The target was a carrier domain-containing protein from Pseudomonadota.

Target sequence, possibly a single domain of the protein: MSSTAQPPIPASGDASEQSPIEKELAVLLVNALNLEVAPEDIVPTDPLYGEGLGLDSIDILEVALEVSRRYGFQLRSDDERNQQIFQSLRTLATHVAEHRVAT

Starting nanobody, numbered sequentially along the chain: QVQLQESGGGLVQPGGSLRLSCAASGSIISIFAVGWYRQAPGKQRELVAAIDNEDRKRYADSVKGRFTISRDNAKNTVYLQMNSLKPEDTAVYYCTALNIELLEFYWGQGTQVTVSS

All structures and binding effects here are model predictions and may differ from what experiments would show.

The first candidate combined Ala33His in CDR1 with Thr96Leu in CDR3, and its predicted binding was greatly diminished. Ala33 had rested against the target's Ser57, and Thr96 had grazed its Leu61. The mutant could not be placed on the target with confidence, so no contacts could explain the loss. Both side chains had grown, making crowding plausible, and the starting design remained the template.

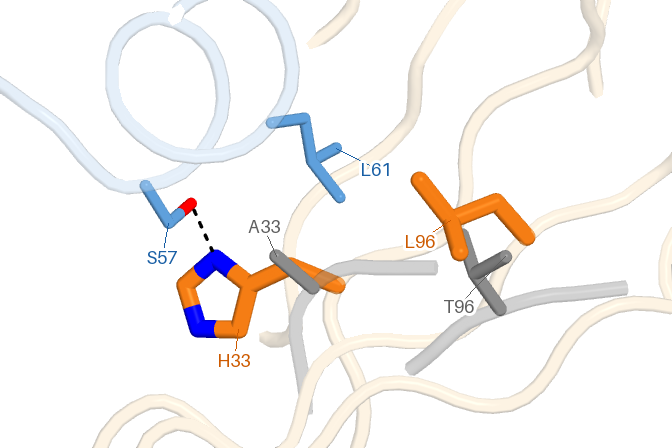
Ala33His and Thr96Leu near target Ser57 and Leu61, with old side chains in gray, new ones in orange and target residues in blue. In every panel, a dashed line is a polar contact in that particular model; only those that persist from model to model count as bonds in the text.

The model estimated that Val34Ile, in CDR1, left binding about the same. Either side chain only brushed the target's Leu61, and gains and losses elsewhere appeared to balance. The extra carbon seemed to have little to engage, and the mutation was not kept.

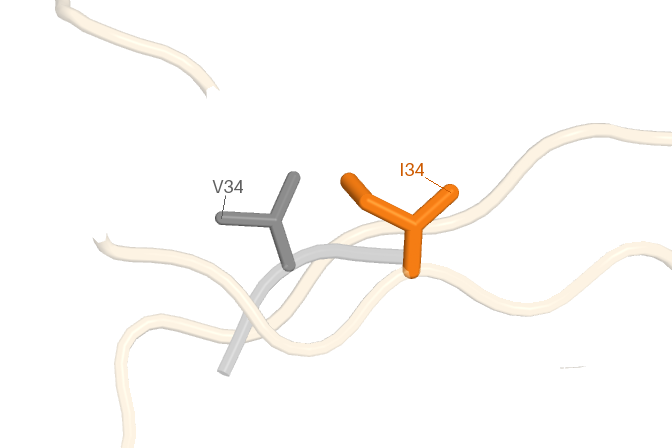
Val34Ile, with no target residue close enough to be drawn.

Leu102Thr and Leu103Trp, both in CDR3, were expected to strengthen the complex. Leu103 had lain against the target's Tyr49 and Gln87. Tryptophan kept Tyr49 and exchanged Gln87 for Ile60, Asn82, Gln83 and Phe86, also forming a backbone hydrogen bond with Asn82. Position 102 went from grazing the target's Gln84 to having no stable partner. A broad indole ring suits such a patch of aromatic, aliphatic and amide groups, so tryptophan was the likelier contributor, although it was not tested alone. This candidate became the template.

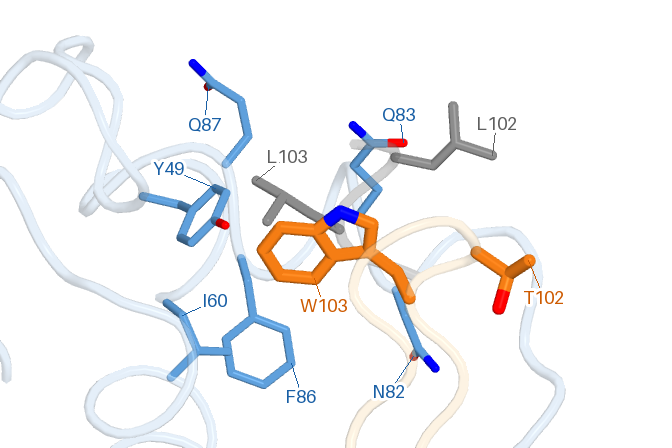
Leu103Trp and Leu102Thr with target Tyr49, Ile60, Asn82, Gln83, Phe86 and Gln87.

Asp52Gly, in CDR2, produced no appreciable predicted change from the template. Aspartate had leaned on the target's Ile58, whereas glycine scarcely reached Ile58 or Ser57. However, the binder's Asn53 gained a hydrogen bond to Ser57, and its Arg56 formed a salt bridge with the target's Asp56. These neighbors may have made up for the missing side chain. Asp52 was retained.

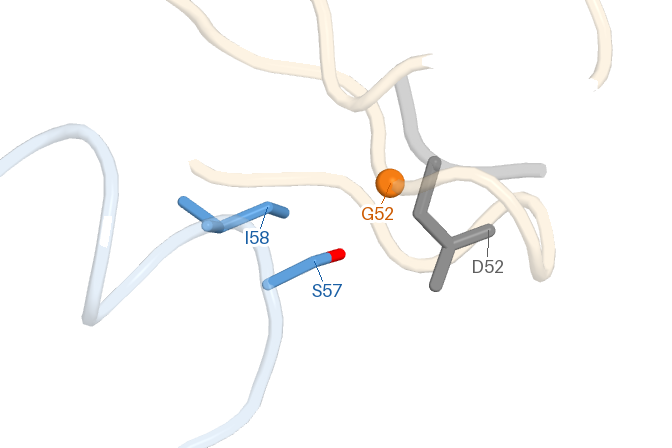
Asp52Gly beside target Ser57 and Ile58.

In the Phe105Asn mutant, predicted binding was diminished. This CDR3 phenylalanine had nestled among the target's Ile60, Leu61, Ala64, Asn82 and Phe86, with a main-chain hydrogen bond to Ser77. Asparagine made only glancing contacts and lacked that bond, and the binder's Trp103 also lost its hydrogen bond to Asn82. A small polar amide was presumably a poor substitute for a ring on this largely hydrophobic surface, and the template stood.

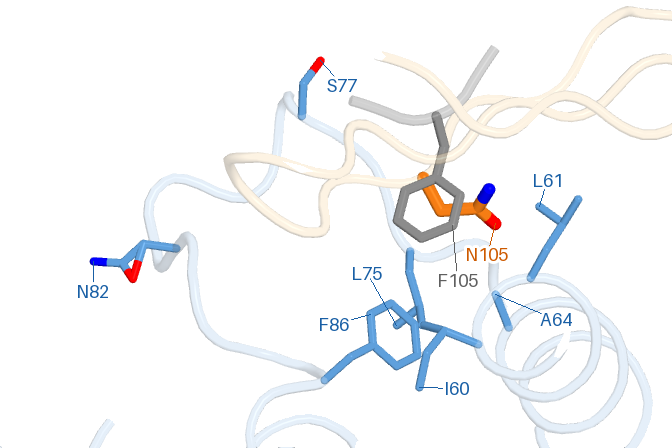
Phe105Asn with target Ile60, Leu61, Ala64, Leu75, Ser77, Asn82 and Phe86.

The model estimated that Leu98Thr, also in CDR3, diminished binding. Leucine had touched the target's Ser57 and Ile60, while threonine touched Ile60 and Leu61. The binder's Ile100 came away from Tyr49 and Ser57, and Trp103 again lost its hydrogen bond. Despite some new contacts elsewhere, the shorter, more polar residue appeared to support the loop less well, so Leu98 stayed.

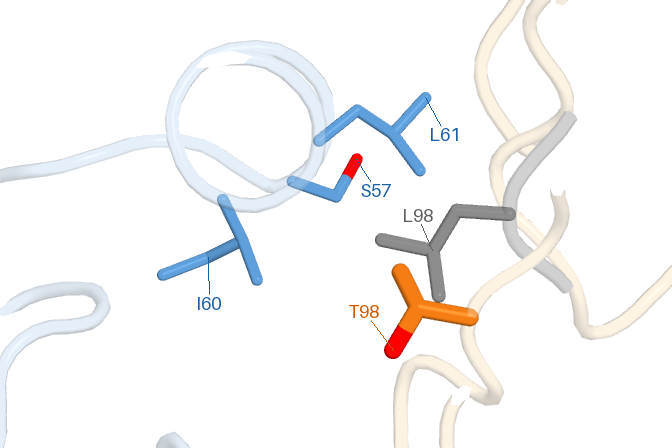
Leu98Thr with target Ser57, Ile60 and Leu61.

Ala33Ile in CDR1 and Glu104Asp in CDR3 were together expected to weaken the complex. Isoleucine added the target's Ile58 and Leu61 to alanine's contact with Ser57, and aspartate sat more firmly against Ser77 than glutamate had. Yet the binder's Asp52, Ile100 and Phe105 lost their respective contacts with Ile58, Ser57 and Asn82. Local gains may thus have displaced other parts of the interface. The cost could not be assigned to either mutation, and neither was kept.

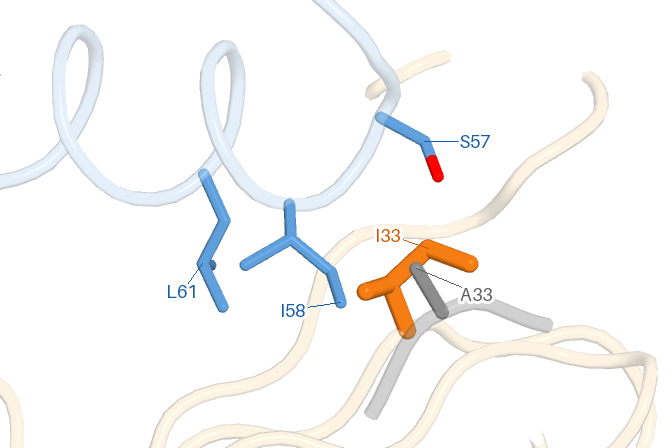
Ala33Ile with target Ser57, Ile58 and Leu61.

Ile51Tyr in CDR2, paired with Ile100Pro in CDR3, was a predicted regression from the template. Ile51 had only skimmed the target's Ile58, and tyrosine found no lasting contact. Ile100 had rested on the target's Tyr49 and Ser57, both of which proline hardly reached. Proline's constrained backbone may have drawn the loop away, although an effect of the tyrosine could not be excluded. The pair was set aside.

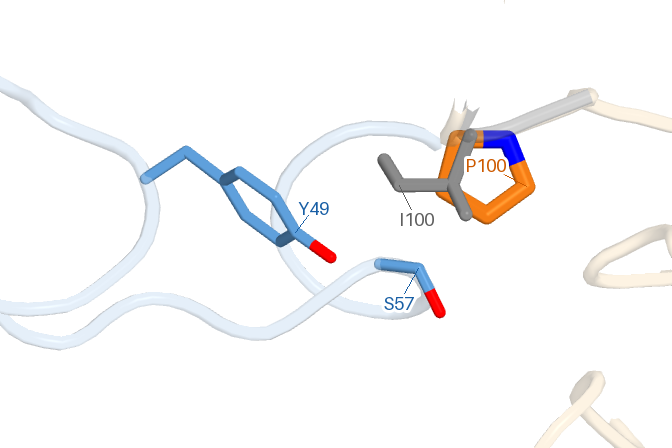
Ile100Pro with target Tyr49 and Ser57.

In the mutant carrying Val34Ile and Ile100Trp, predicted binding was greatly diminished. Position 34 still only brushed the target's Leu61. Tryptophan, despite its size, lost the contact with Ser57 and kept just a marginal one with Tyr49. Since Val34Ile alone had been about neutral on the earlier template, the likelier cause was a ring too bulky for position 100. The template was unchanged.

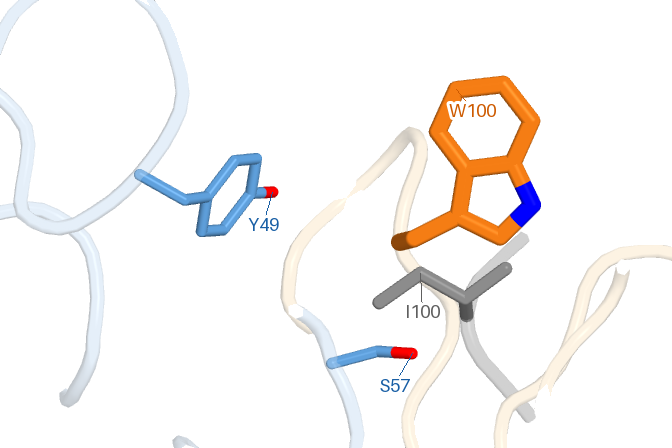
Ile100Trp with target Tyr49 and Ser57.

The model estimated that Leu98Phe with Glu104Gly, both in CDR3, boosted binding. Phenylalanine kept leucine's contacts with the target's Ser57 and Ile60 and extended to Leu61. Glycine lay loosely near Ser77, Asp78 and Asn82, where glutamate had grazed Ser77. The binder's Tyr106 gained a hydrogen bond to Asp78 and Phe105 reached Leu75, although Ile100 left Ser57. Fuller hydrophobic packing and the removal of a negative charge near Asp78 could each have helped. Both mutations were carried forward in the new template.

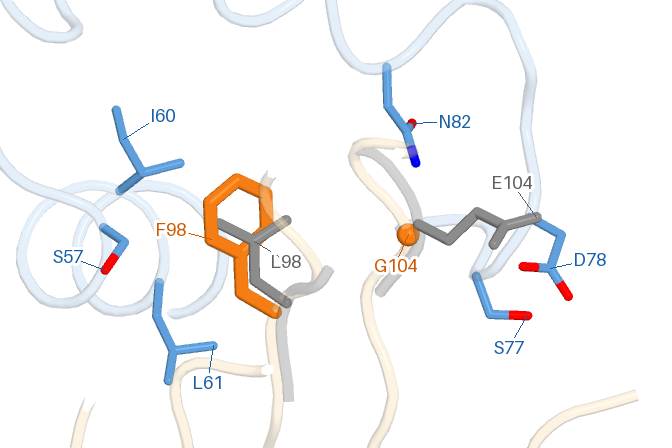
Leu98Phe and Glu104Gly with target Ser57, Ile60, Leu61, Ser77, Asp78 and Asn82.

Ile100Ala was expected to strengthen the complex. Alanine kept isoleucine's contact with the target's Tyr49, and nothing changed elsewhere, so the contacts did not explain the gain. Taken with the proline and tryptophan candidates, the result suggested a preference for a small side chain that could meet Tyr49 without straining the loop. This candidate became the template.

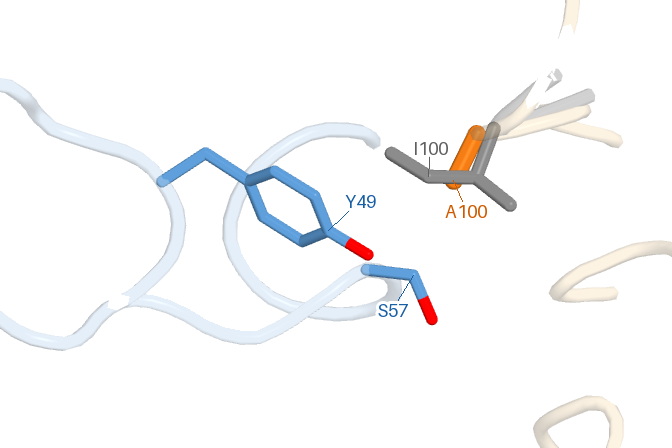
Ile100Ala with target Tyr49 and Ser57.

Asp52Phe left predicted binding about level with the template. The ring added the target's Asp56 and Ser57 to the existing contact with Ile58, but the binder's Arg58 lost its salt bridge to Glu62, and Phe98 lost Leu61. With both glycine and phenylalanine making little difference, position 52 appeared permissive. The mutation was not adopted.

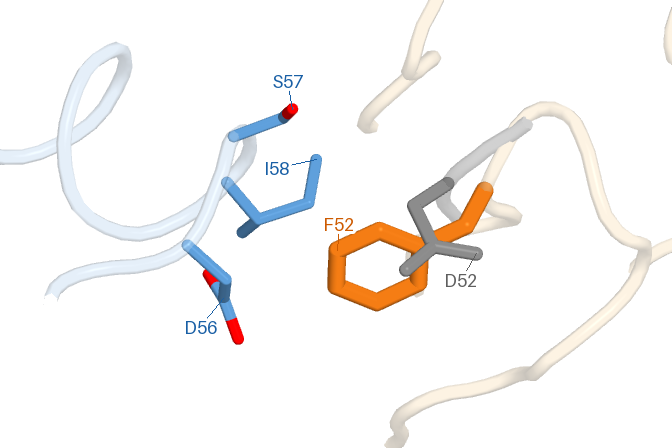
Asp52Phe with target Asp56, Ser57 and Ile58.

In the CDR2 mutant combining Asp52Gly and Arg58Lys, predicted binding was essentially preserved. Arginine had formed salt bridges with the target's Asp56, Asp59 and Glu62 and lain against Ile58, whereas lysine engaged only Glu62. Glycine loosened its position's contact with Ile58 and, as before, was accompanied by bonds from the binder's Asn53 to Ser57 and from its Arg56 to the target's Asp56. The loop seemed to have alternative ways of meeting this acidic patch, and the template was retained.

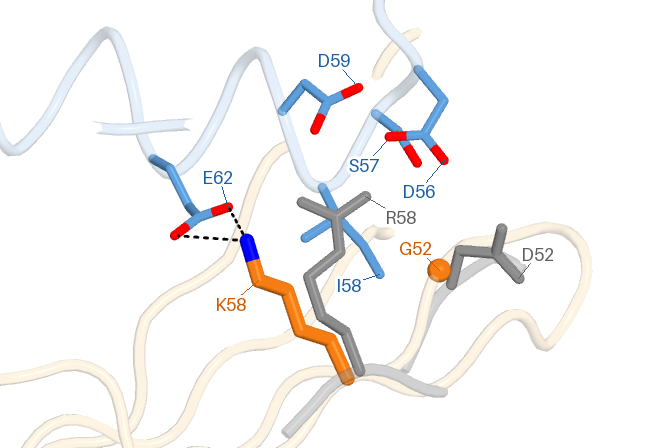
Arg58Lys and Asp52Gly with target Asp56, Ser57, Ile58, Asp59 and Glu62.

The model estimated that Phe98Ile with Gly104Asn greatly diminished binding. Isoleucine held the target's Ile60 and Leu61 but lost Ser57, as threonine had, while asparagine pressed against Ser77 and Asp78. The binder's Ala100 left Tyr49, Phe105 left Asn82, and Tyr106 lost its hydrogen bond to Asp78. Branching close to the backbone at 98, a side chain at 104, or both may have shifted CDR3. Neither mutation was kept.

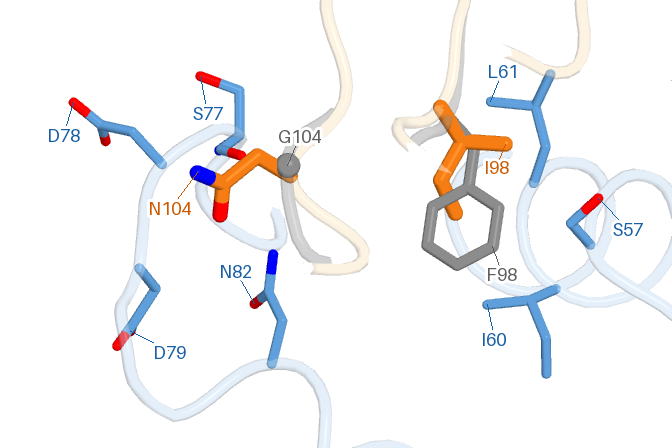
Phe98Ile and Gly104Asn with target Ser57, Ile60, Leu61, Ser77, Asp78, Asp79 and Asn82.

Ile31Leu in CDR1, together with Arg58Lys, was expected to leave the complex about as stable as before. Position 31 had no persistent target contact with either residue. Lysine again kept only the salt bridge to the target's Glu62, and the binder's Asp52 now lay near the like-charged Asp56 of the target. The contacts did not explain why this cost so little, though a single salt bridge may have sufficed. The template stayed as it was.

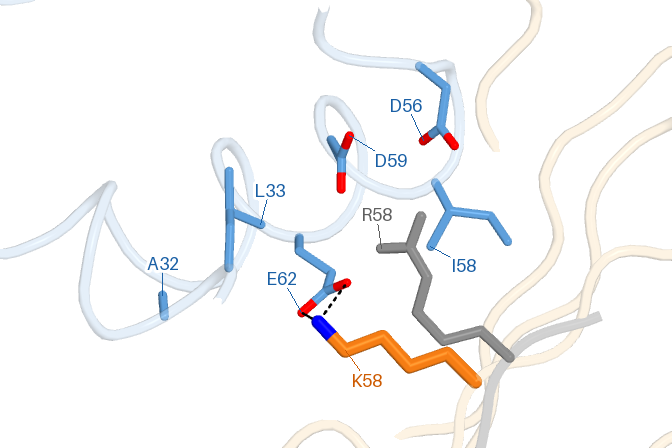
Arg58Lys with target Asp56, Ile58, Asp59 and Glu62.

Phe105Trp with Tyr106Phe, both in CDR3, was a predicted regression from the template. Tryptophan retained the target's Ile60, Leu61, Ala64 and Leu75 and the main-chain bond to Ser77, but lost Asn82 and Phe86. Phe106 still rested on Ser77 but, lacking the hydroxyl, could not hydrogen bond to Asp78. Either loss might have accounted for the decline, and the pair was not adopted.

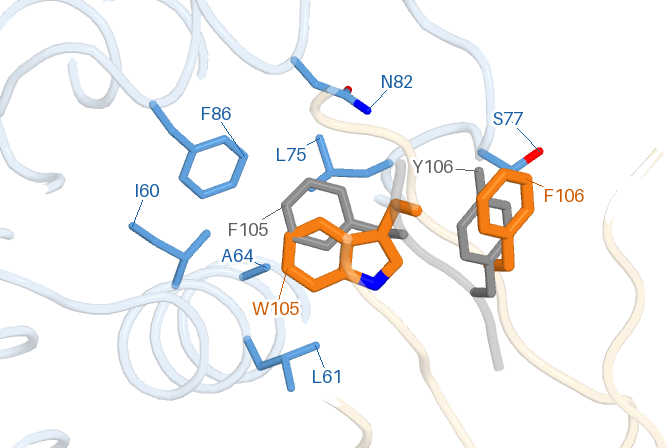
Phe105Trp and Tyr106Phe with target Ile60, Leu61, Ala64, Leu75, Ser77, Asn82 and Phe86.

The best design overall therefore carried Leu98Phe, Ile100Ala, Leu102Thr, Leu103Trp and Glu104Gly, all in CDR3. It was predicted to bind far better than the starting nanobody, with a confidently modelled interface.

Final sequence: QVQLQESGGGLVQPGGSLRLSCAASGSIISIFAVGWYRQAPGKQRELVAAIDNEDRKRYADSVKGRFTISRDNAKNTVYLQMNSLKPEDTAVYYCTAFNAETWGFYWGQGTQVTVSS

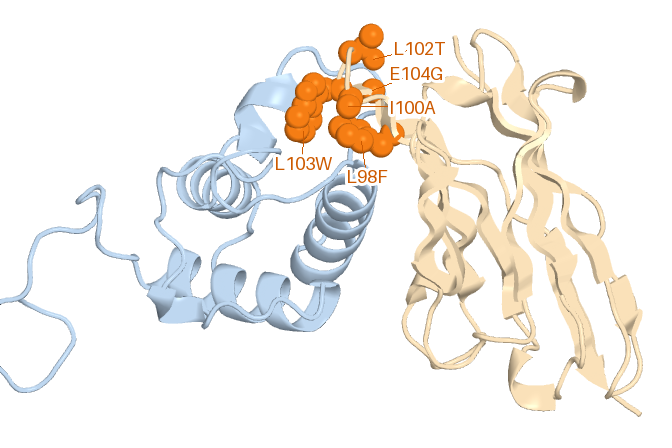
The final complex, with the target in pale blue, the binder in pale orange and the side chains that differ from the start as orange spheres.

Overall, the predictions favored a binder that laid aromatic CDR3 side chains across the target's hydrophobic helical surface. Phe98 covered Ser57, Ile60 and Leu61, Trp103 spanned Tyr49, Ile60, Asn82, Gln83 and Phe86, and Phe105 reached from Leu61 and Ala64 to Leu75 and Phe86. The favored designs had small residues between these rings, alanine at 100 and glycine at 104, and a tyrosine at 106 whose hydroxyl met the target's Asp78. Outside CDR3, the binder's Tyr37 lay against Leu61 and Leu65, while either arginine or lysine at 58 served the acidic patch around Glu62, and position 52 tolerated very different sizes.

The predictions disfavored small polar replacements at binder positions 98 and 105. Candidates with larger residues at 33, proline or tryptophan at 100, isoleucine at 98 with asparagine at 104, or tryptophan at 105 with phenylalanine at 106 also fared worse, though each involved paired mutations. Added contact at one position did not reliably help when its neighbors lost theirs.